User: The target is FMN-dependent NADH-azoreductase from Candidatus Micrarchaeota.

Target sequence: MDLIIFAHPDNQKSHNAAILRYVTSCLNREFRSFEIIDLYADGFDPVLRLTREDQKKTLLVEKYQKLVAKADRLIFISPVWWYNTPAILKGFIDHVFNSGLAHNFVSNSTNSTLHKKLTGKTAVIINTYGRTKQEATDHGSPLELVLDKAVLEFCGVKVTSRVEWFEVKGLGILNPEIAKKIEKALG

Starting minibinder: MKEKISEEEFKKKAEKFVDELVKEQAERFLNSEEEEITEEELEGLRLEFIIVSEGRFHKYLNEPEKEIIKKLVDERLDEFIEDVNKRKKKKKKR

Predicted structure:
Amino acid sequence: MDLIIFAHPDNQKSHNAAILRYVTSCLNREFRSFEIIDLYADGFDPVLRLTREDQKKTLLVEKYQKLVAKADRLIFISPVWWYNTPAILKGFIDHVFNSGLAHNFVSNSTNSTLHKKLTGKTAVIINTYGRTKQEATDHGSPLELVLDKAVLEFCGVKVTSRVEWFEVKGLGILNPEIAKKIEKALG
Amino acid sequence: MKEKISEEEFKKKAEKFVDELVKEQAERFLNSEEEEITEEELEGLRLEFIIVSEGRFHKYLNEPEKEIIKKLVDERLDEFIEDVNKRKKKKKKR
């Protein structure tokens, strides 16, 4: 099962919405089962709270955790804002990729060992940028370091492809070159 | 997993679906600040309409159905360009 994590407030007209339609159509054409987490449409509250009094958010987070656990491949669709994920996607990571589901440190009296609990899963990352490739990568590719490596690979998820669409503006019409990269990344 | 369908029935279903795609895109363009649709944007729409139609009808999709979709999309995009350019030209008149 493929799990799409979609993090854009406009799921109809945006460039990210065009990506979503293209991805879901590719999966349908190949008879692949998938589920969609639309963080903005779900009204997901990104703020991590450590109190038991917030039971409603616990139920939605529990659903997300079950979907991630069931998935063989994660497909992230989001813009890059300030060299990073949107806040709501960072909140999803905070709630879902925590100890217990995604990783655990197993200790004895003298040692602590990391257990990567998402080993065997893969990820495809599809990002849009308002800026040029040069501007977005002046500082090395910070999102690849903080998401792909520090979160996903740390938890055992292998990132197989990263598709980056720079200089998005105007109508949310999929660029032909990007469409081909998406098909290759899914295939 | 694939189902059988007559060519006539498939054409009817595909026409209805593609016509809705074109209608939605025409309204988006006319309500935008875009002056004209570029060749790159037009190719992007062609690819999107084809893949979305193939996804929608994946259970029927063999080579004849793929060709029907491609031809239909090309024909409707030609009509789309003419309609959008005509409507934008009217909006620009004083």

Advisor: All structures and effects described here come from a prediction model rather than measurement, so real binding may differ.

User: Is the L45E variant a stronger or weaker binder than the starting sequence?

Advisor: Much weaker, by prediction. L45, in the binder's second helix, rests against I173 in a target loop. Glutamate keeps that contact, but placing a charge against a hydrophobic side chain is probably costly. Binder N31 gains a backbone hydrogen bond to target K13 and binder V52 meets target S25, without making up the loss.

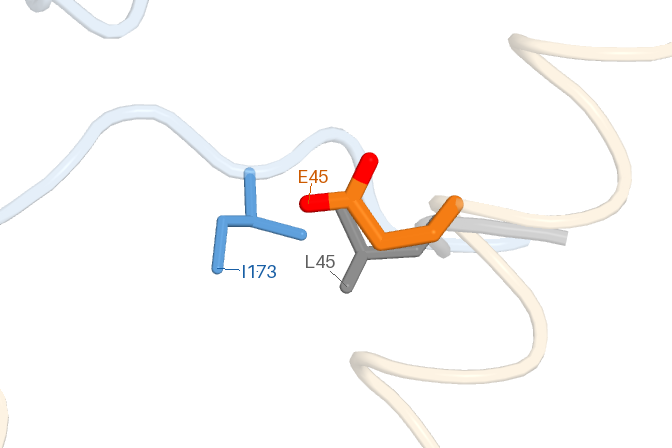
L45E beside target I173, with the old side chain in gray, the new one in orange and target residues in blue. Each close-up shows one of several predicted models, with close polar atoms joined by dashes; only those that persist from model to model count as bonds in the text.

User: Where does E48L land relative to the parent sequence, the best design so far?

Advisor: Below it in predicted binding. E48, in the second helix, forms a salt bridge with target R21, whereas leucine can only lie against the arginine. Binder E24 pairs with R21 instead, and the like-charged binder R28 is no longer close to it, but the original bridge seems to be worth more.

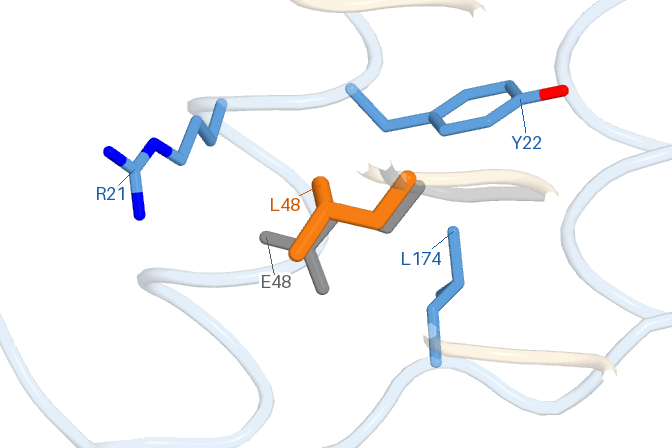
E48L with target R21, Y22 and L174.

User: How does binding shift, if at all, with I51Y/L61Q?

Advisor: It is predicted to drop sharply. Binder I51 nestles among Y22, S25, C26 and R29 on a target helix, while L61, in a binder loop, leans on R29. The model cannot place the variant with confidence. Tyrosine may be too bulky, or glutamine too polar, but their effects can't be separated.

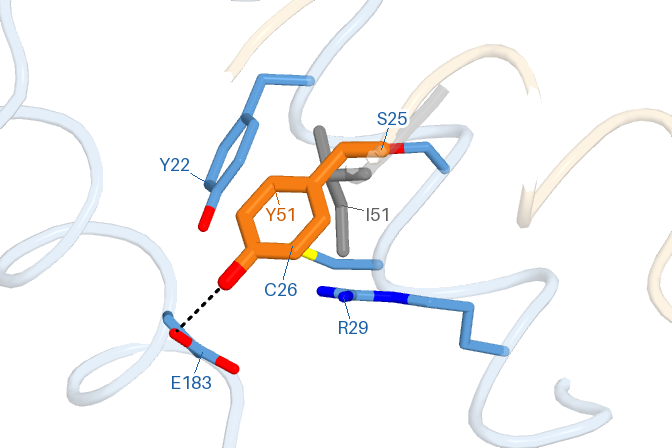
I51Y with target Y22, S25, C26, R29 and E183.

User: Does M1Y make a stronger binder or a weaker one?

Advisor: Neither; predicted binding is about the same. Methionine and tyrosine alike only graze target F31 from the tip of the binder chain, so the ring adds little. The parent sequence stays.

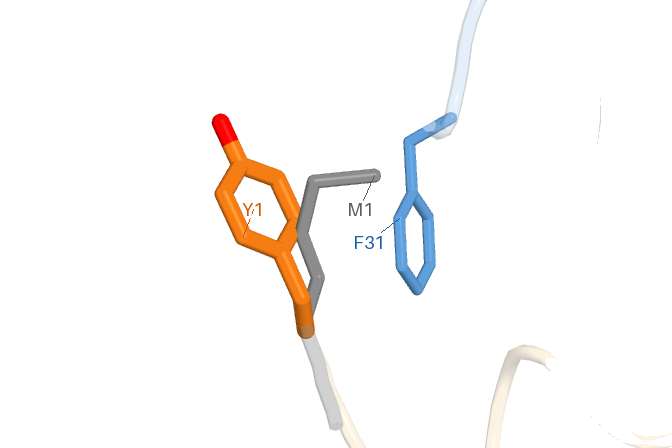
M1Y near target F31.

User: Where does G44H fall against the parent sequence?

Advisor: Far below it in the predictions. G44, in the second helix, lightly touches target I173, L174 and P176, and with histidine there is no reliable pose. Having no side chain, glycine probably lets the helix approach this loop more closely than a ring would allow.

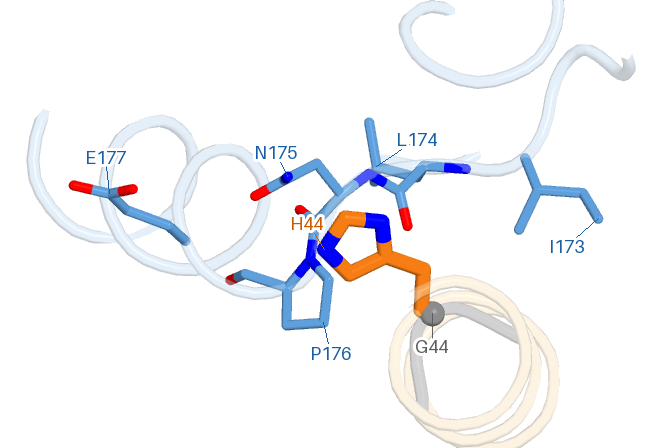
G44H laid onto the earlier design's pose, with target I173, L174, N175, P176 and E177.

User: Does binding move with Q25A/I51N?

Advisor: It is expected to stay about level. Q25, in the binder's first helix, brushes target L171 and I173, while alanine makes no lasting contact. Binder N51 still lies against target Y22 and hydrogen bonds to its backbone and to target R29. Those bonds may replace isoleucine's broader packing, though neither mutation is seen alone. Neither is kept.

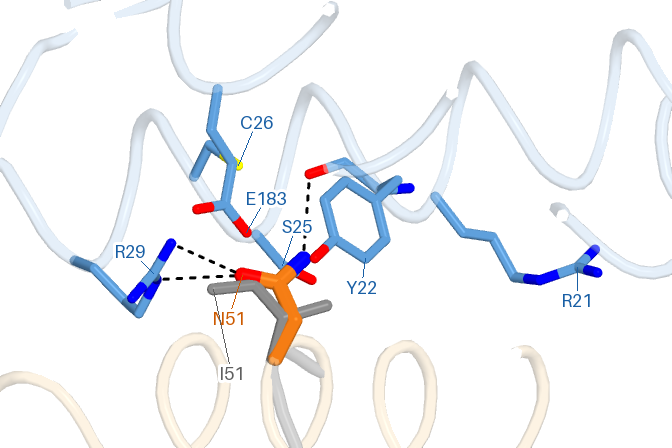
I51N with target R21, Y22, S25, C26, R29 and E183.

User: Which describes E43V/E54M better, stronger or weaker?

Advisor: Far weaker, as modelled, with no dependable pose. In the second helix, E43 lies against target P176, and E54 both packs against target R29 and forms a salt bridge with it. Methionine cannot pair with that charge, which may matter, but valine could share the blame.

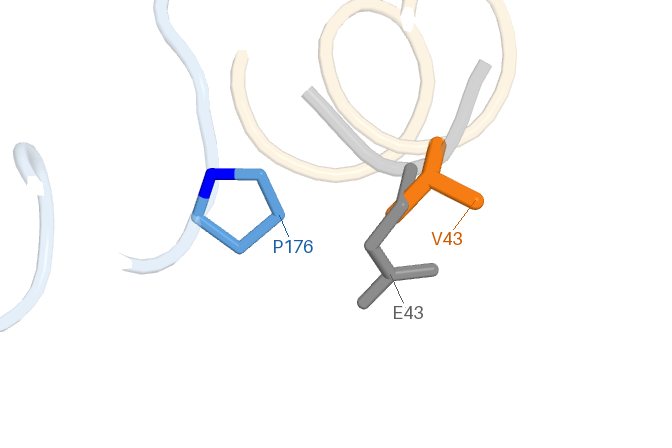
E43V near target P176.

User: How does E54P compare with the parent sequence?

Advisor: It falls well below in predicted binding, and its placement is uncertain. Proline removes the bridge to target R29 and also tends to disrupt a helix, so the result can't be put down to charge alone.

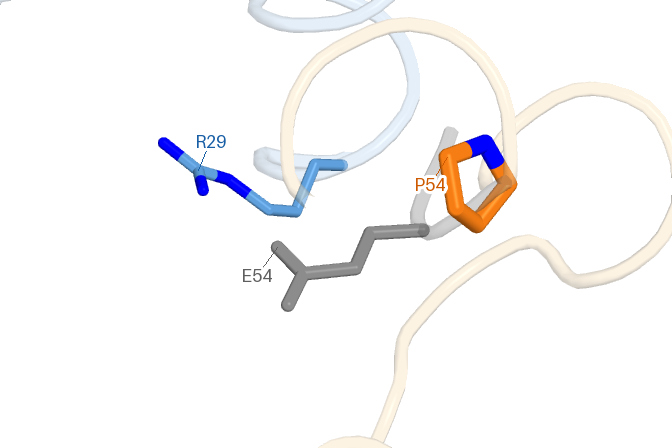
E54P laid onto the earlier design's pose, beside target R29.

User: What happens to binding with F29D?

Advisor: The model has it falling steeply. Position 29, in the binder's first helix, only skims target L171 with either residue. Elsewhere, binder K2 loses target F31, binder S32 loses L171, and binder E40 trades its hydrogen bond to target N175 for simple contact. The phenylalanine may support the binder's shape in a way that a small, charged residue cannot.

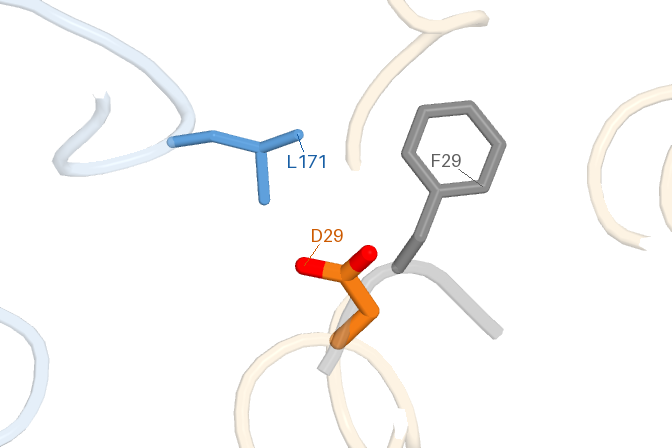
F29D near target L171.

User: Is V52M stronger or weaker than the parent sequence?

Advisor: Stronger, by prediction. From the second helix, valine hardly reaches target R21 and S25. The longer, flexible methionine settles against R21, plausibly covering the nonpolar part of its side chain. V52M joins the parent sequence.

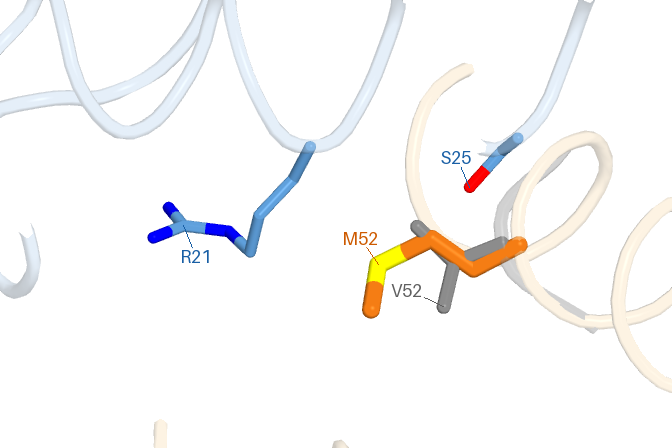
V52M with target R21 and S25.

User: Where does L45F land?

Advisor: Far below the parent sequence in modelled binding. Phenylalanine still meets target I173, but binder E34 loses target L171 and binder E40 loses target P176. The ring may nudge its neighbors off the loop. Together with L45E, this suggests that shape matters here as well as hydrophobicity.

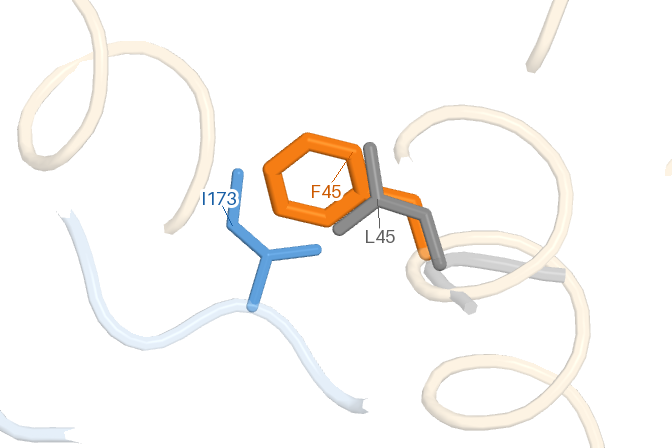
L45F beside target I173.

User: Does H58A shift binding?

Advisor: It shifts upward in the predictions. H58, in the second helix, contacts target N28, R29 and F31. Alanine keeps R29 and F31 but gives up N28, and binder K2 loses F31. These losses don't explain the gain, though alanine may relieve crowding or steady the helix. H58A is carried forward.

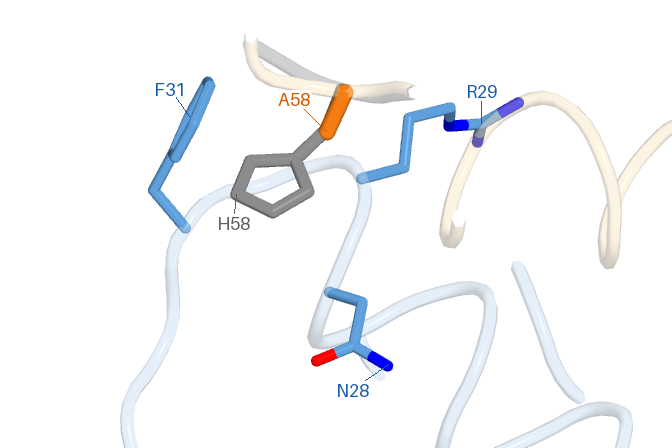
H58A with target N28, R29 and F31.

User: Would Q25M/E34Q bind more strongly or more weakly?

Advisor: More strongly, the model predicts. Where binder Q25 only grazes target I173, methionine packs against both L171 and I173, a good match for these hydrophobic residues. In a binder loop, Q34 keeps glutamate's contact with L171 and adds a hydrogen bond to its backbone, something an amide can donate and a charged carboxylate cannot. Either mutation could drive the gain, and both enter the parent sequence.

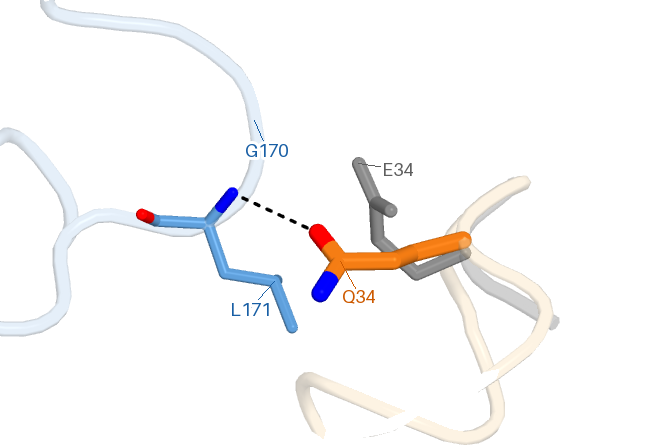
E34Q with target G170 and L171.

User: Where does R28A/G44M stand relative to the parent sequence?

Advisor: Far below it by prediction, with no convincing pose. R28, in the binder's first helix, lies against target K13 and hydrogen bonds to its backbone, although it sits near the like-charged target R21. Alanine cannot make that bond, while methionine adds bulk where binder G44 faces the target loop. Crowding would fit G44H too, but either mutation may be responsible.

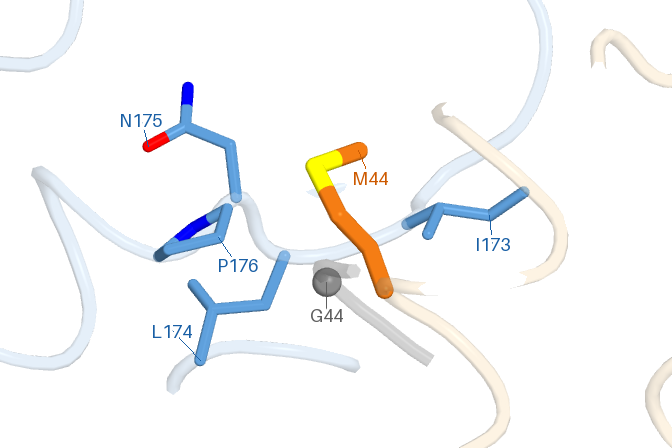
G44M with target I173, L174, N175 and P176.

User: How does binding change with L47N?

Advisor: It is computed to weaken. L47, in the second helix, packs against target P176, whereas asparagine makes only glancing contact with it and target Y22. Binder E40 also loses P176. The proline's nonpolar ring likely prefers a hydrophobic partner.

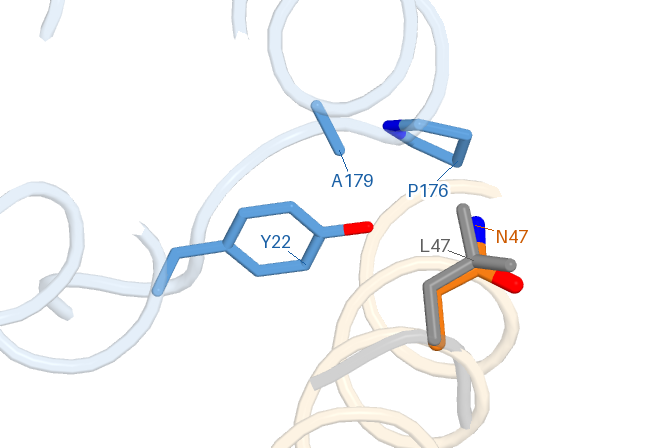
L47N with target Y22, P176 and A179.

User: Is L45T/E54Q the stronger or weaker binder beside the parent sequence?

Advisor: The weaker, in the model. The shorter threonine scarcely reaches target I173, and binder M25 loses target L171. Binder Q54 still lies against target R29, but a hydrogen bond replaces the salt bridge. Both mutations plausibly contribute, in unknown shares.

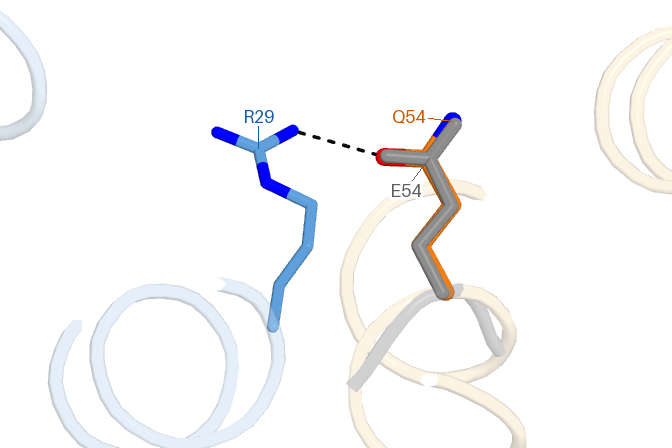
E54Q beside target R29.

User: And where does E40Q land?

Advisor: On par with the parent sequence in predicted binding. At this second-helix position, glutamine keeps the contact with target P176 but drops the hydrogen bond to target N175, so that bond appears dispensable. The mutation is not kept.

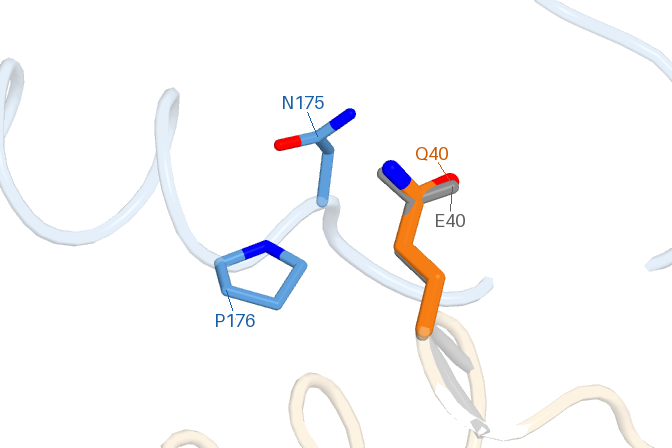
E40Q with target N175 and P176.

User: Which design is best overall?

Advisor: The one carrying Q25M/E34Q/V52M/H58A. Its predicted binding is far stronger than the starting sequence's, and its interface is modelled with confidence.

Final sequence: MKEKISEEEFKKKAEKFVDELVKEMAERFLNSEQEEITEEELEGLRLEFIIMSEGRFAKYLNEPEKEIIKKLVDERLDEFIEDVNKRKKKKKKR

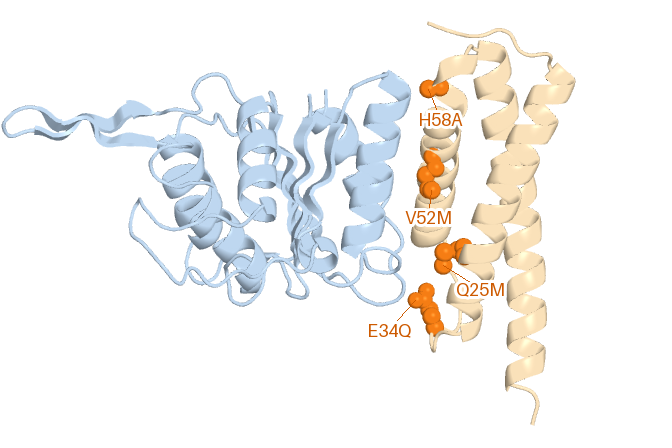
The final complex, with the target in pale blue, the binder in pale orange and side chains that differ from the start as orange spheres.

User: What does this target want from a binder?

Advisor: Along the target stretch from L171 to P176, the predictions favor well-fitted hydrophobic side chains: binder L45 against I173, L47 against P176, and F29 near L171. Binder M25 and Q34, favored as a pair, add packing and a backbone hydrogen bond there. Glycine at binder position 44 seems to leave needed room.

Along the target helix, they favor acidic partners for the arginines, with binder E48 at R21 and probably E54 at R29. Methionine at binder position 52 adds packing against R21, and alanine is preferred to histidine at 58. Position 51 takes isoleucine, or asparagine when paired with Q25A. Binder R28 bonds to the backbone of target K13, though its value is not isolated, while positions 1 and 40 tolerate the mutations tried.

The predictions argue against glutamate or phenylalanine at binder position 45, bulk at 44, asparagine at 47, leucine at 48, aspartate at 29 and proline at 54.